Target, dCTP deaminase from Caldivirga maquilingensis: MILARGEILKLIKDGSLGIEPFTEDVVRENGLDLRVGNEYAIYAFENQVIDPCELESTRHLFSIVEAKDGRIIIPPRSFALLTTMEYVKFPRDVIGFCNLRSTLARYGLGVPPTIIDTGFEGNITIEVINNSGNYVVLRPGMRFLHVVLAKTIGEAKYQGKYLGQRGVTPPKGLKGECS

Starting design, a helical minibinder of 73 residues: MTKMERVAKATSPEEIEELVEEMTEEVGKNGDVADLLYLGLDIAMELQKTGMLPKVSDFIYQAVMKQIRKKAQ

The predicted pose of the binder on its target:
Amino acid sequence: MILARGEILKLIKDGSLGIEPFTEDVVRENGLDLRVGNEYAIYAFENQVIDPCELESTRHLFSIVEAKDGRIIIPPRSFALLTTMEYVKFPRDVIGFCNLRSTLARYGLGVPPTIIDTGFEGNITIEVINNSGNYVVLRPGMRFLHVVLAKTIGEAKYQGKYLGQRGVTPPKGLKGECS
Amino acid sequence: MTKMERVAKATSPEEIEELVEEMTEEVGKNGDVADLLYLGLDIAMELQKTGMLPKVSDFIYQAVMKQIRKKAQ
């Protein structure tokens, strides 16, 4: 069942759903609008062979950047990792479905579909693609990620490699999945 | 006159490209990745005012990325 504002607020008030920092306008009619954090990552290299099974091939692909002057800069036709300002803690029976706010998408930004698993805890790292030939400037604190919340039948706790992540977190590879 | 002021007054893409390469190299030596990204944006904003940005936008991005790659080595 998808959670509307009243049910979301109940979970926040009783401590089942953690959102830090919290402001009331984060909670919308049918989900959350999470804000852009102060840290992001850009690709440092092009024309490389990327093999997620070979962790050394991926360790140095990203440069972590802080928005020193309050500006997050996504260059033309580039890919960046953003993070949410909010550190979230999901209960074991709530899942999140993430989308980029339509206004930002209309400027030529895209995100892959992203899921916040039940029991996940951390900042949310989001892949942002600038499909335009223009620089796009974002600012920490802008609401950018809409999250629809749903109750699951049954409980599960995320136990993956990103649990407890803080700030923007580059990929951790897939070596354990490759034979 | 600063290099940014020369960029603002430049009338040819070739002159702008030479200035951009010099500016990105200088910031690459003395700054971090954020400084390089800010430089790229500042050049782009200046050239938008003059109408020259479409002629050199890809060059600006590539010059910035060249210096970022050097820092990653």
């Amino acid at each position: 069942m998808i959670l509307a504002r009243g049910e979301i607020l109940k979970l926040i008030k009783d401590g089942s759903l953690g959102i830090e920092p919290f402001t009331e306008d984060v909670v919308r009619e049918n989900g959350l609008d999470l804000r852009v954090g102060n840290e992001y990552a850009i690709y440092a290299f092009e024309n490389q062979v990327i093999d997620p099974c070979e962790l050394e091939s991926t360790r140095h692909l990203f440069s972590i950047v802080e928005a020193k002057d309050g500006r997050i800069i996504i260059p033309p036709r580039s890919f960046a990792l953003l993070t949410t300002m909010e550190y979230v803690k999901f209960p074991r029976d709530v899942i999140g479905f993430c989308n980029l706010r339509s206004t930002l998408a209309r400027y030529g930004l895209g995100v892959p579909p992203t899921i916040i698993d039940t029991g996940f805890e951390g900042n949310i790292t989001i892949e942002v693609i600038n499909n335009s030939g223009n620089y796009v400037v974002l600012r920490p604190g802008m609401r950018f990620l809409h999250v629809v919340l749903a109750k699951t039948i049954g409980e599960a706790k995320y136990q993956g490699k990103y649990l407890g992540q803080r700030g923007v977190t580059p990929p951790k590879g897939l070596k354990g999945e490759c034979s | 006159m600063t290099k940014m002021e020369r960029v603002a007054k430049a009338t040819s893409p070739e002159e702008i490209e030479e200035l951009v390469e010099e500016m990105t190299e200088e910031v690459g030596k003395n700054g971090d990745v954020a400084d390089l990204l800010y430089l790229g944006l500042d050049i782009a904003m200046e050239l938008q005012k003059t109408g020259m940005l479409p002629k050199v936008s890809d060059f600006i991005y590539q010059a910035v990325m060249k210096q970022i790659r050097k820092k990653a080595q």

The site on the target spanned strands and loops. The strands carried Tyr40, Ile42, Tyr43, Ser63, Val65, Ile73 and Val137, while the loops supplied the rings of Phe45, Pro75 and Tyr135 and the charges of Glu46, Lys68 and Arg71. All structures and binding outcomes were computed, and none was measured. Every swap was made in the binder, and residues belong to the binder unless marked as the target's.

## Variant 1: Arg69→Trp

With Arg69→Trp in place in helix 4, predicted binding stayed about level. A flexible, positive side chain became a large aromatic one, but neither the starting design nor the variant could be placed reliably on the target, so there were no contacts to compare. The swap was dropped.

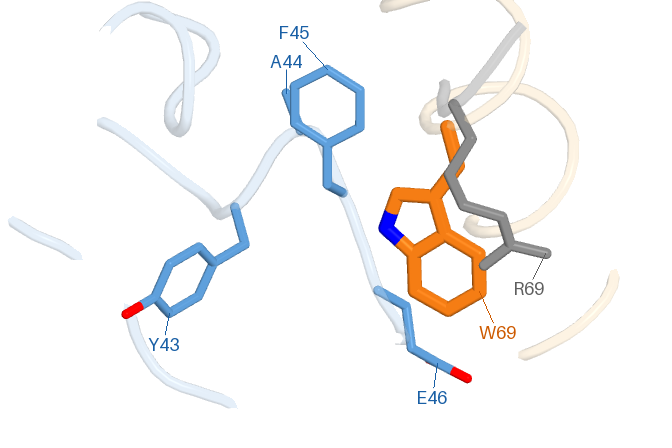
Arg69→Trp, with the old side chain in gray, the new one in orange, and target Tyr43, Ala44, Phe45 and Glu46 in blue. Throughout, dashed lines are the polar contacts of just the one model drawn; the description keeps to bonds found in a majority of the models.

## Variant 2: Asp32→Ile

When Asp32→Ile was made in the loop before helix 3, binding was predicted to be comparable. Trading a carboxylate for a branched hydrocarbon left the binder's position unresolved, and the starting design was retained.

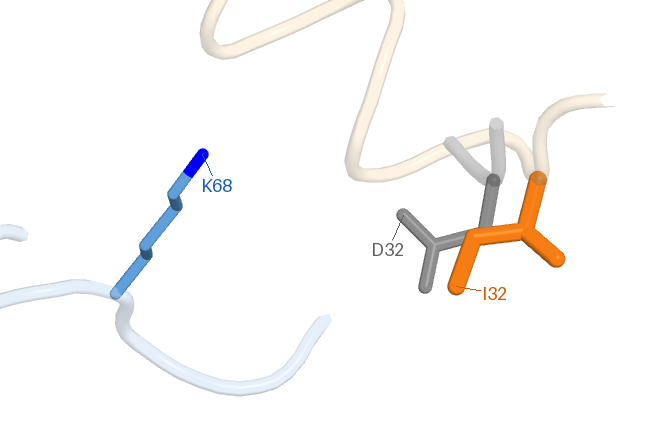
Asp32→Ile, shown with target Lys68.

## Variant 3: Val33→Trp and Leu41→Gln

The variant carrying Val33→Trp and Leu41→Gln was expected to bind about as strongly as the start. Helix 3 gained bulk at one position and polarity at another without settling into a dependable placement. Neither swap was kept.

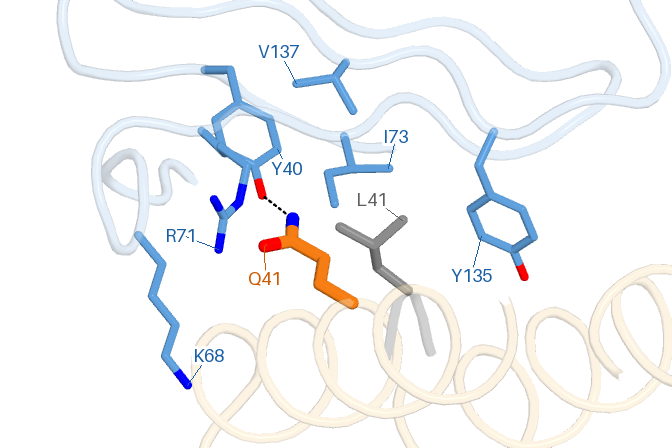
Leu41→Gln, shown with target residues including Arg71, Ile73, Tyr135 and Val137.

## Variant 4: Gln62→Lys

With Gln62→Lys in helix 4, modelled binding barely moved. A neutral amide gave way to a positive charge, but how the two proteins met remained uncertain, and the swap was set aside.

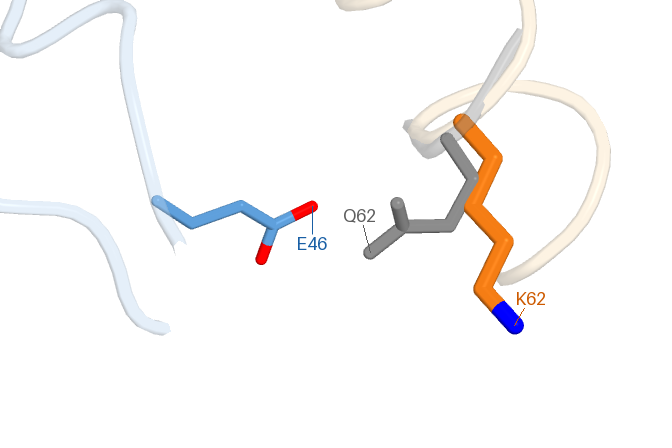
Gln62→Lys, shown with target Glu46.

## Variant 5: Asp35→Leu

When Asp35→Leu was made, binding was predicted to be poorer. Helix 3 may have lost a useful negative charge, although without a reliable complex no particular contact could be blamed. Asp35 was retained.

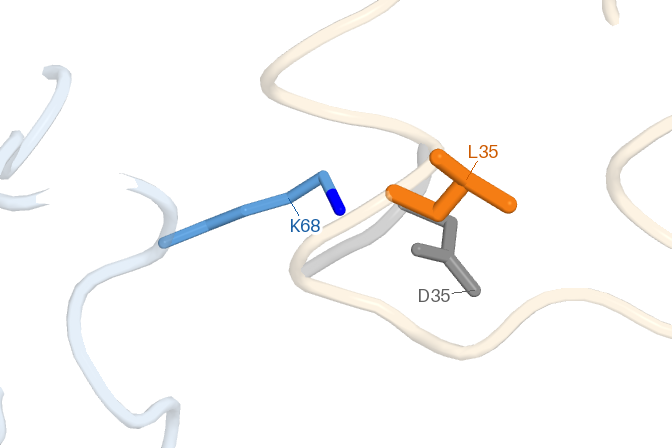
Asp35→Leu, shown with target Lys68.

## Variant 6: Gly40→Lys and Arg69→Tyr

The variant combining Gly40→Lys and Arg69→Tyr was expected to bind less strongly. It added a long, positive side chain to helix 3 and replaced another with a phenol ring in helix 4. No trustworthy contacts were available to explain the decline or assign it to either swap, and both were discarded.

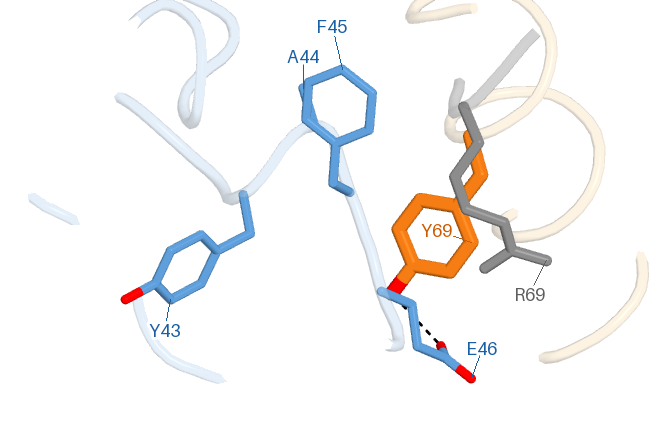
Arg69→Tyr, shown with target Tyr43, Ala44, Phe45 and Glu46.

## Variant 7: Lys29→Glu

With Lys29→Glu in helix 2, predicted binding rose. The binder could now be placed on the target, yet Glu29 itself made no consistent contact with it. The charge reversal may have acted indirectly, perhaps by making the binder more compatible with the positive target residues Lys68 and Arg71. This variant became the best design so far.

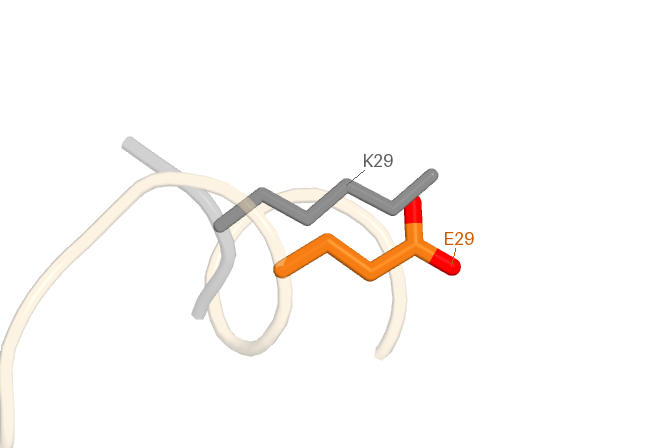
Lys29→Glu, with no target residue near enough to be drawn.

## Variant 8: Met65→Gln

When Met65→Gln was made in helix 4, computed binding was comparable to that of the best design so far. Met65 had only grazed target Tyr43. Gln65, whose amide can both donate and accept hydrogen bonds, bonded to that residue's backbone and to target Glu46, against which it also packed.

Elsewhere, the gains included a salt bridge from Asp58 to target Arg77, while Arg69 lost its packing against target Glu46. The added contacts brought no clear advantage, and the swap was not kept.

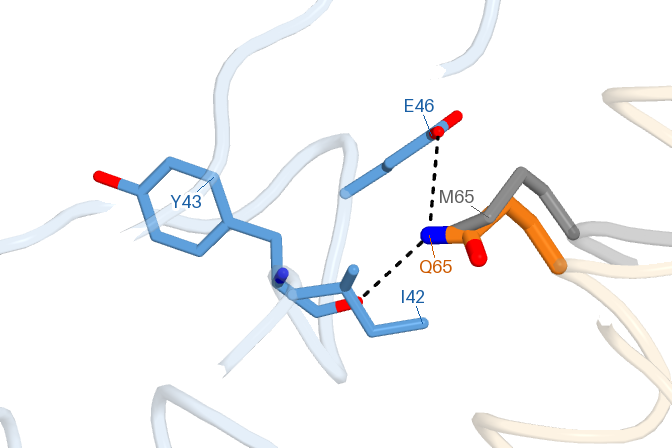
Met65→Gln, shown with target Ile42, Tyr43 and Glu46.

## Variant 9: Tyr38→Asn and Met45→Glu

The variant with Tyr38→Asn and Met45→Glu, both in helix 3, was predicted to bind slightly more strongly. Tyr38 had lain against target Ala67, Lys68, Arg71 and Ile73, hydrogen bonding to target Tyr40 and to the backbone of target Lys68 and Arg71. The smaller Asn38 hydrogen bonded to target Arg71 and still rested on target Ile73. Glu45 formed a salt bridge with target Arg71, which Met45 had hardly reached.

Asp32 also gained a salt bridge with target Lys68, and Ala34 and Asp35 packed against that lysine. Better charge pairing may have outweighed the loss of the ring, but the two swaps were not separated. Both were carried forward.

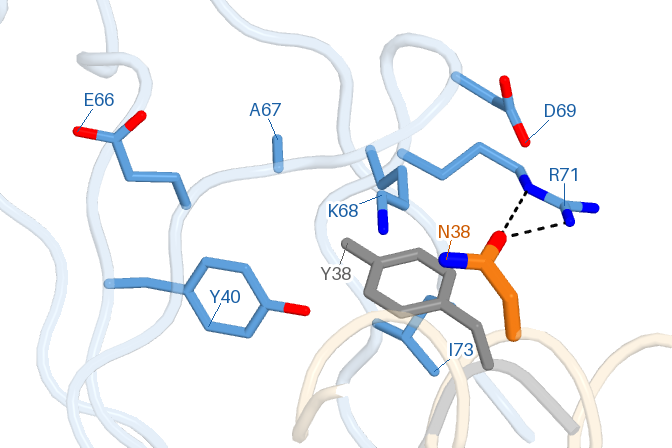
Tyr38→Asn, shown with target residues including Tyr40, Lys68, Arg71 and Ile73.

## Variant 10: Asn38→His

With Asn38→His in place, modelled binding stayed about level. The imidazole ring packed against target Lys68 and Arg71 as well as Ile73, and the hydrogen bond moved from target Arg71 to the backbone of target Lys68. Other packing was both gained and lost, and Asp32 gave up its salt bridge with target Lys68. These changes plausibly cancelled, and Asn38 stayed.

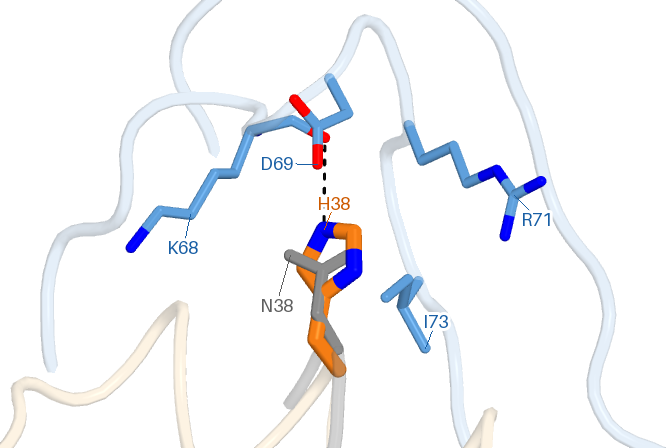
Asn38→His, shown with target Lys68, Asp69, Arg71 and Ile73.

## Variant 11: Glu45→Asn

When Glu45→Asn was made, binding was expected to be comparable. The shorter, neutral side chain lost the salt bridge with target Arg71 and found no lasting partner, while Arg69 gained packing against target Ala44. The bridge therefore appeared dispensable, although Glu45 remained in the best design so far.

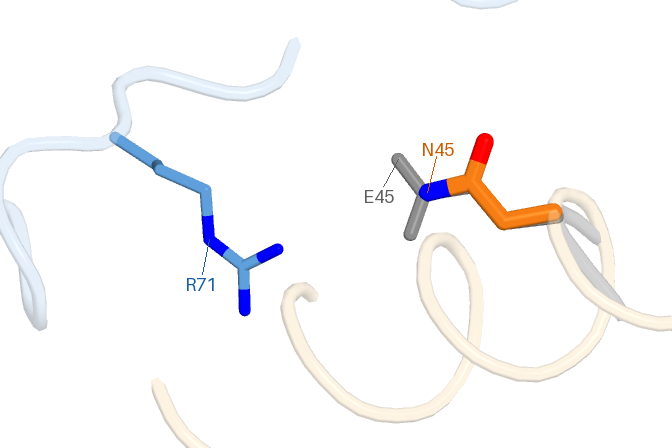
Glu45→Asn, shown with target Arg71.

## Variant 12: Thr50→Lys and Met65→Gln

The variant pairing Thr50→Lys with Met65→Gln was predicted to bind about as strongly as the best design so far. Position 50, in helix 3, had no regular target partner with either side chain. Position 65 exchanged nonpolar packing against target Ile42 and Ala44 for a hydrogen bond and packing with target Glu46. Among other shifts, Asp58 paired with target Arg77 and Ala72 came off target Phe45. The trade seemed roughly even, and neither swap was kept.

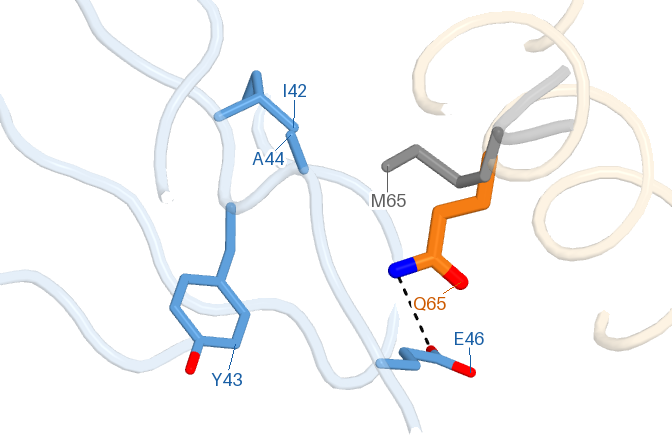
Met65→Gln, shown with target Ile42, Tyr43, Ala44 and Glu46.

## Variant 13: Phe59→His

With Phe59→His in helix 4, computed binding rose. Neither ring engaged the target consistently, but nearby Tyr61 gained a hydrogen bond to target Glu46. The smaller, more polar histidine may have altered how the helix sat, though its own contacts did not explain the gain. The swap joined the best design so far.

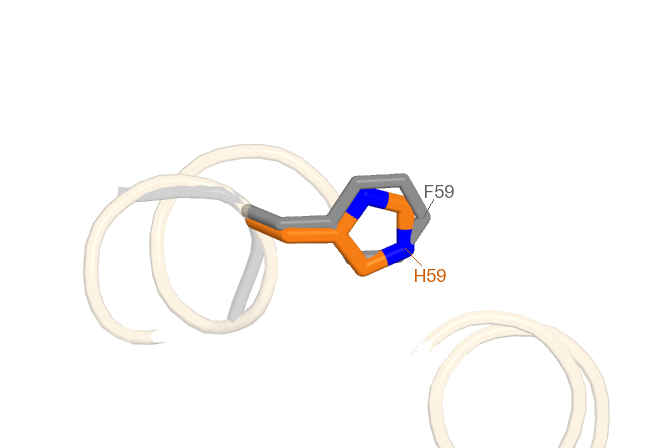
Phe59→His, with no target residue close enough to appear.

## Variant 14: Val33→Tyr

When Val33→Tyr was made in helix 3, predicted binding was much the same. Tyrosine lay against target Ser63 and Val65, just as valine had. Met65 and Arg69 gained packing against target Ala44, but Asn38 and Glu45 lost their polar links to target Arg71. The small side chain apparently served this strand surface equally well, and Val33 was retained.

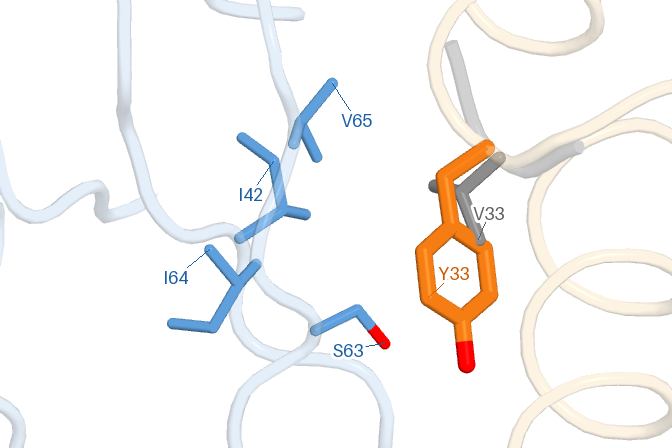
Val33→Tyr, shown with target Ile42, Ser63, Ile64 and Val65.

## Variant 15: Gly40→Glu and His59→Phe

The variant carrying Gly40→Glu and His59→Phe was expected to bind about as strongly as the best design so far. Gly40 had merely brushed target Tyr135, whereas Glu40 packed against it and formed a hydrogen bond. Position 59 still lacked a steady partner, and Asn38 left target Arg71 and Ile73 for the backbone of target Lys68. Because His59→Phe undid an earlier gain, Glu40 may have compensated, but it was not tested alone. Neither swap was adopted.

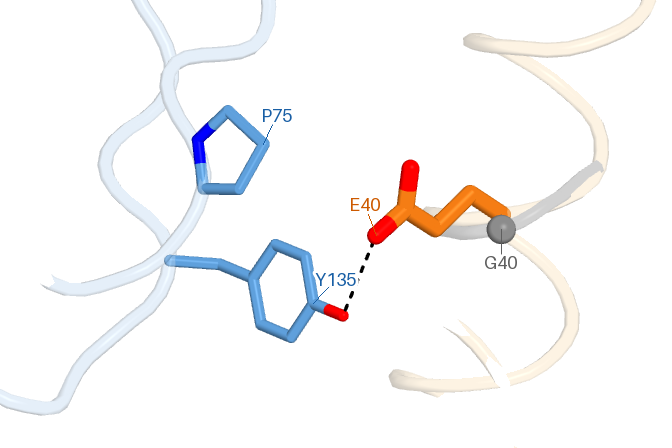
Gly40→Glu, shown with target Pro75 and Tyr135.

## Variant 16: Glu45→Tyr

With Glu45→Tyr in place, modelled binding held about level. The salt bridge with target Arg71 gave way to glancing contact with target Arg71 and Val137. Ile68 gained packing against target Ile42, and Asn38 lost its own against target Ile73. As with asparagine, the result suggested that position 45 did not need a charge. The swap was dropped.

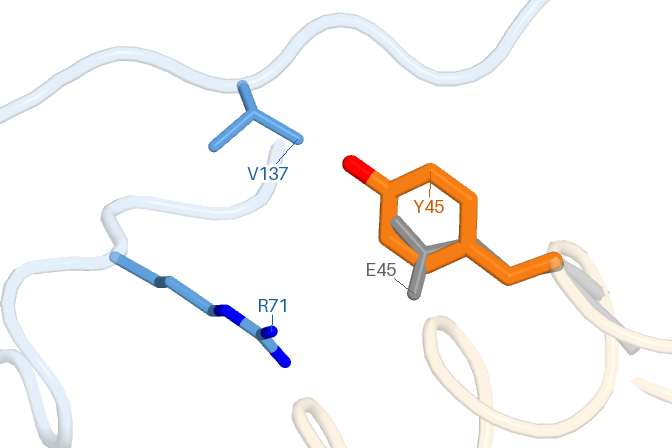
Glu45→Tyr, shown with target Arg71 and Val137.

## Variant 17: Ala72→Phe

When Ala72→Phe was made at the end of helix 4, binding was predicted to be comparable. Alanine had rested on target Phe45, and the phenyl ring also reached target Ala44 and Ser63. The wider contact may have counted for little so near the chain terminus, where helices often fray. Ala72 stayed.

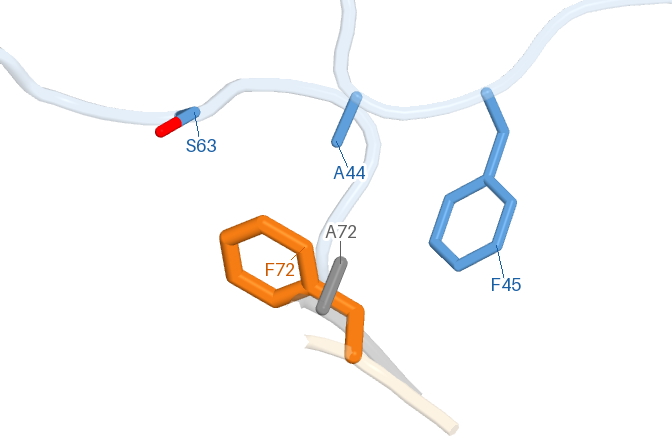
Ala72→Phe, shown with target Ala44, Phe45 and Ser63.

## Variant 18: Lys3→Leu and Met65→Gln

The variant combining Lys3→Leu and Met65→Gln was predicted to bind more strongly. Position 3, in helix 1, made no sustained target contact before or after. Met65 had only skimmed target Tyr43 and Glu46, whereas Gln65 hydrogen bonded to the backbone of the former and packed against the latter. Tyr61 lost its hydrogen bond to target Glu46.

Gln65 had brought no clear gain in variants 8 and 12, so its contacts were not a sufficient explanation. Leu3 might have helped through the binder's own fold, or Gln65 might have suited a background that now included His59. Both swaps were carried forward.

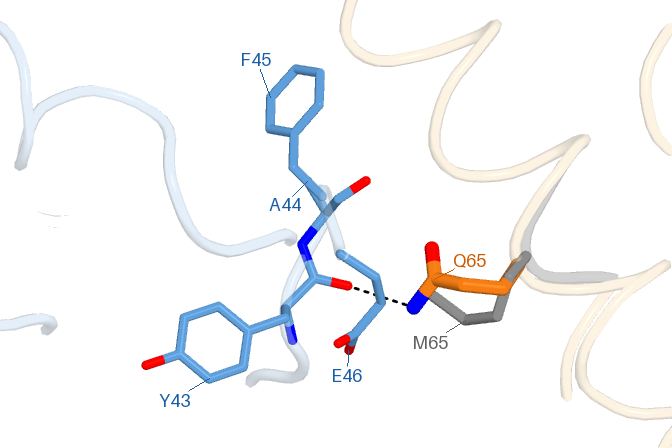
Met65→Gln, shown with target Tyr43, Ala44, Phe45 and Glu46.

## Variant 19: Ala72→Met

With Ala72→Met in place, computed binding stayed about level. The flexible side chain kept contact with target Phe45 and extended to target Ala44, Phe62 and Ser63, while Gln65 switched its hydrogen bond from the backbone of target Tyr43 to target Glu46. As with phenylalanine, extra nonpolar bulk here seemed to add little, and the swap was not kept.

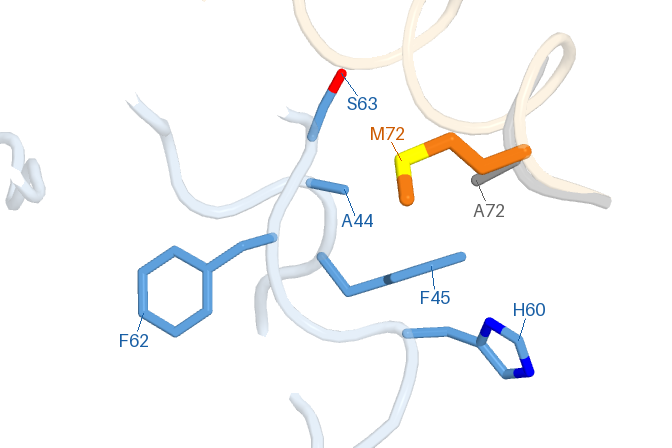
Ala72→Met, shown with target Ala44, Phe45, His60, Phe62 and Ser63.

## The resulting design

Variant 18 was the best design overall: MTLMERVAKATSPEEIEELVEEMTEEVGENGDVADLLNLGLDIAEELQKTGMLPKVSDHIYQAVQKQIRKKAQ

It carried Lys3→Leu, Lys29→Glu, Tyr38→Asn, Met45→Glu, Phe59→His and Met65→Gln. Its predicted binding was far better than that of the start, although the modelled interface was only moderately certain.

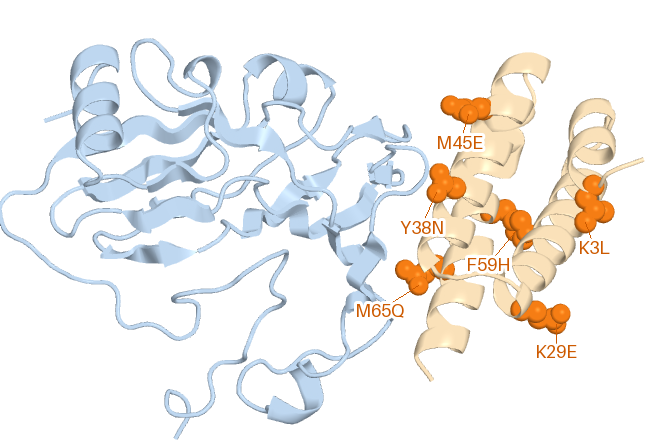
The whole final complex, with the target in pale blue, the binder in pale orange and the side chains that differ from the start as orange spheres.

## What the predictions favored

The predictions favored a binder that covered the target's nonpolar surface with helices 3 and 4 and met its positive loop with acidic residues. In helix 3, Val33 lay on target Ser63 and Val65, Leu37 on target Tyr40, Val65 and Ile73, Leu41 on target Arg71, Ile73, Tyr135 and Val137, and Ala44 on target Tyr135. Beside this aliphatic strip, Asp32 and Asp35 paired with target Lys68, and Asp42 and Glu45 with target Arg71, although position 45 tolerated neutral residues. Position 38 suited a side chain able both to pack and to hydrogen bond, with asparagine and histidine faring alike.

In helix 4, Tyr61 rested on target Pro75 and Ile68 on target Ile42, while Arg69, Ala72 and the terminal Gln73 gathered around target Phe45. Gln65 offered an amide to the backbone of target Tyr43, but accompanied a gain only when introduced with Leu3. The predictions also favored Glu29 and His59, each of which helped as a single swap without steadily touching the target.

The changes to avoid were Asp35→Leu, possibly because it removed a partner for target Lys68, and the combination of Gly40→Lys with Arg69→Tyr. Larger side chains at positions 33 and 72 were tolerated but unrewarded, and added contacts alone did not reliably improve predicted binding.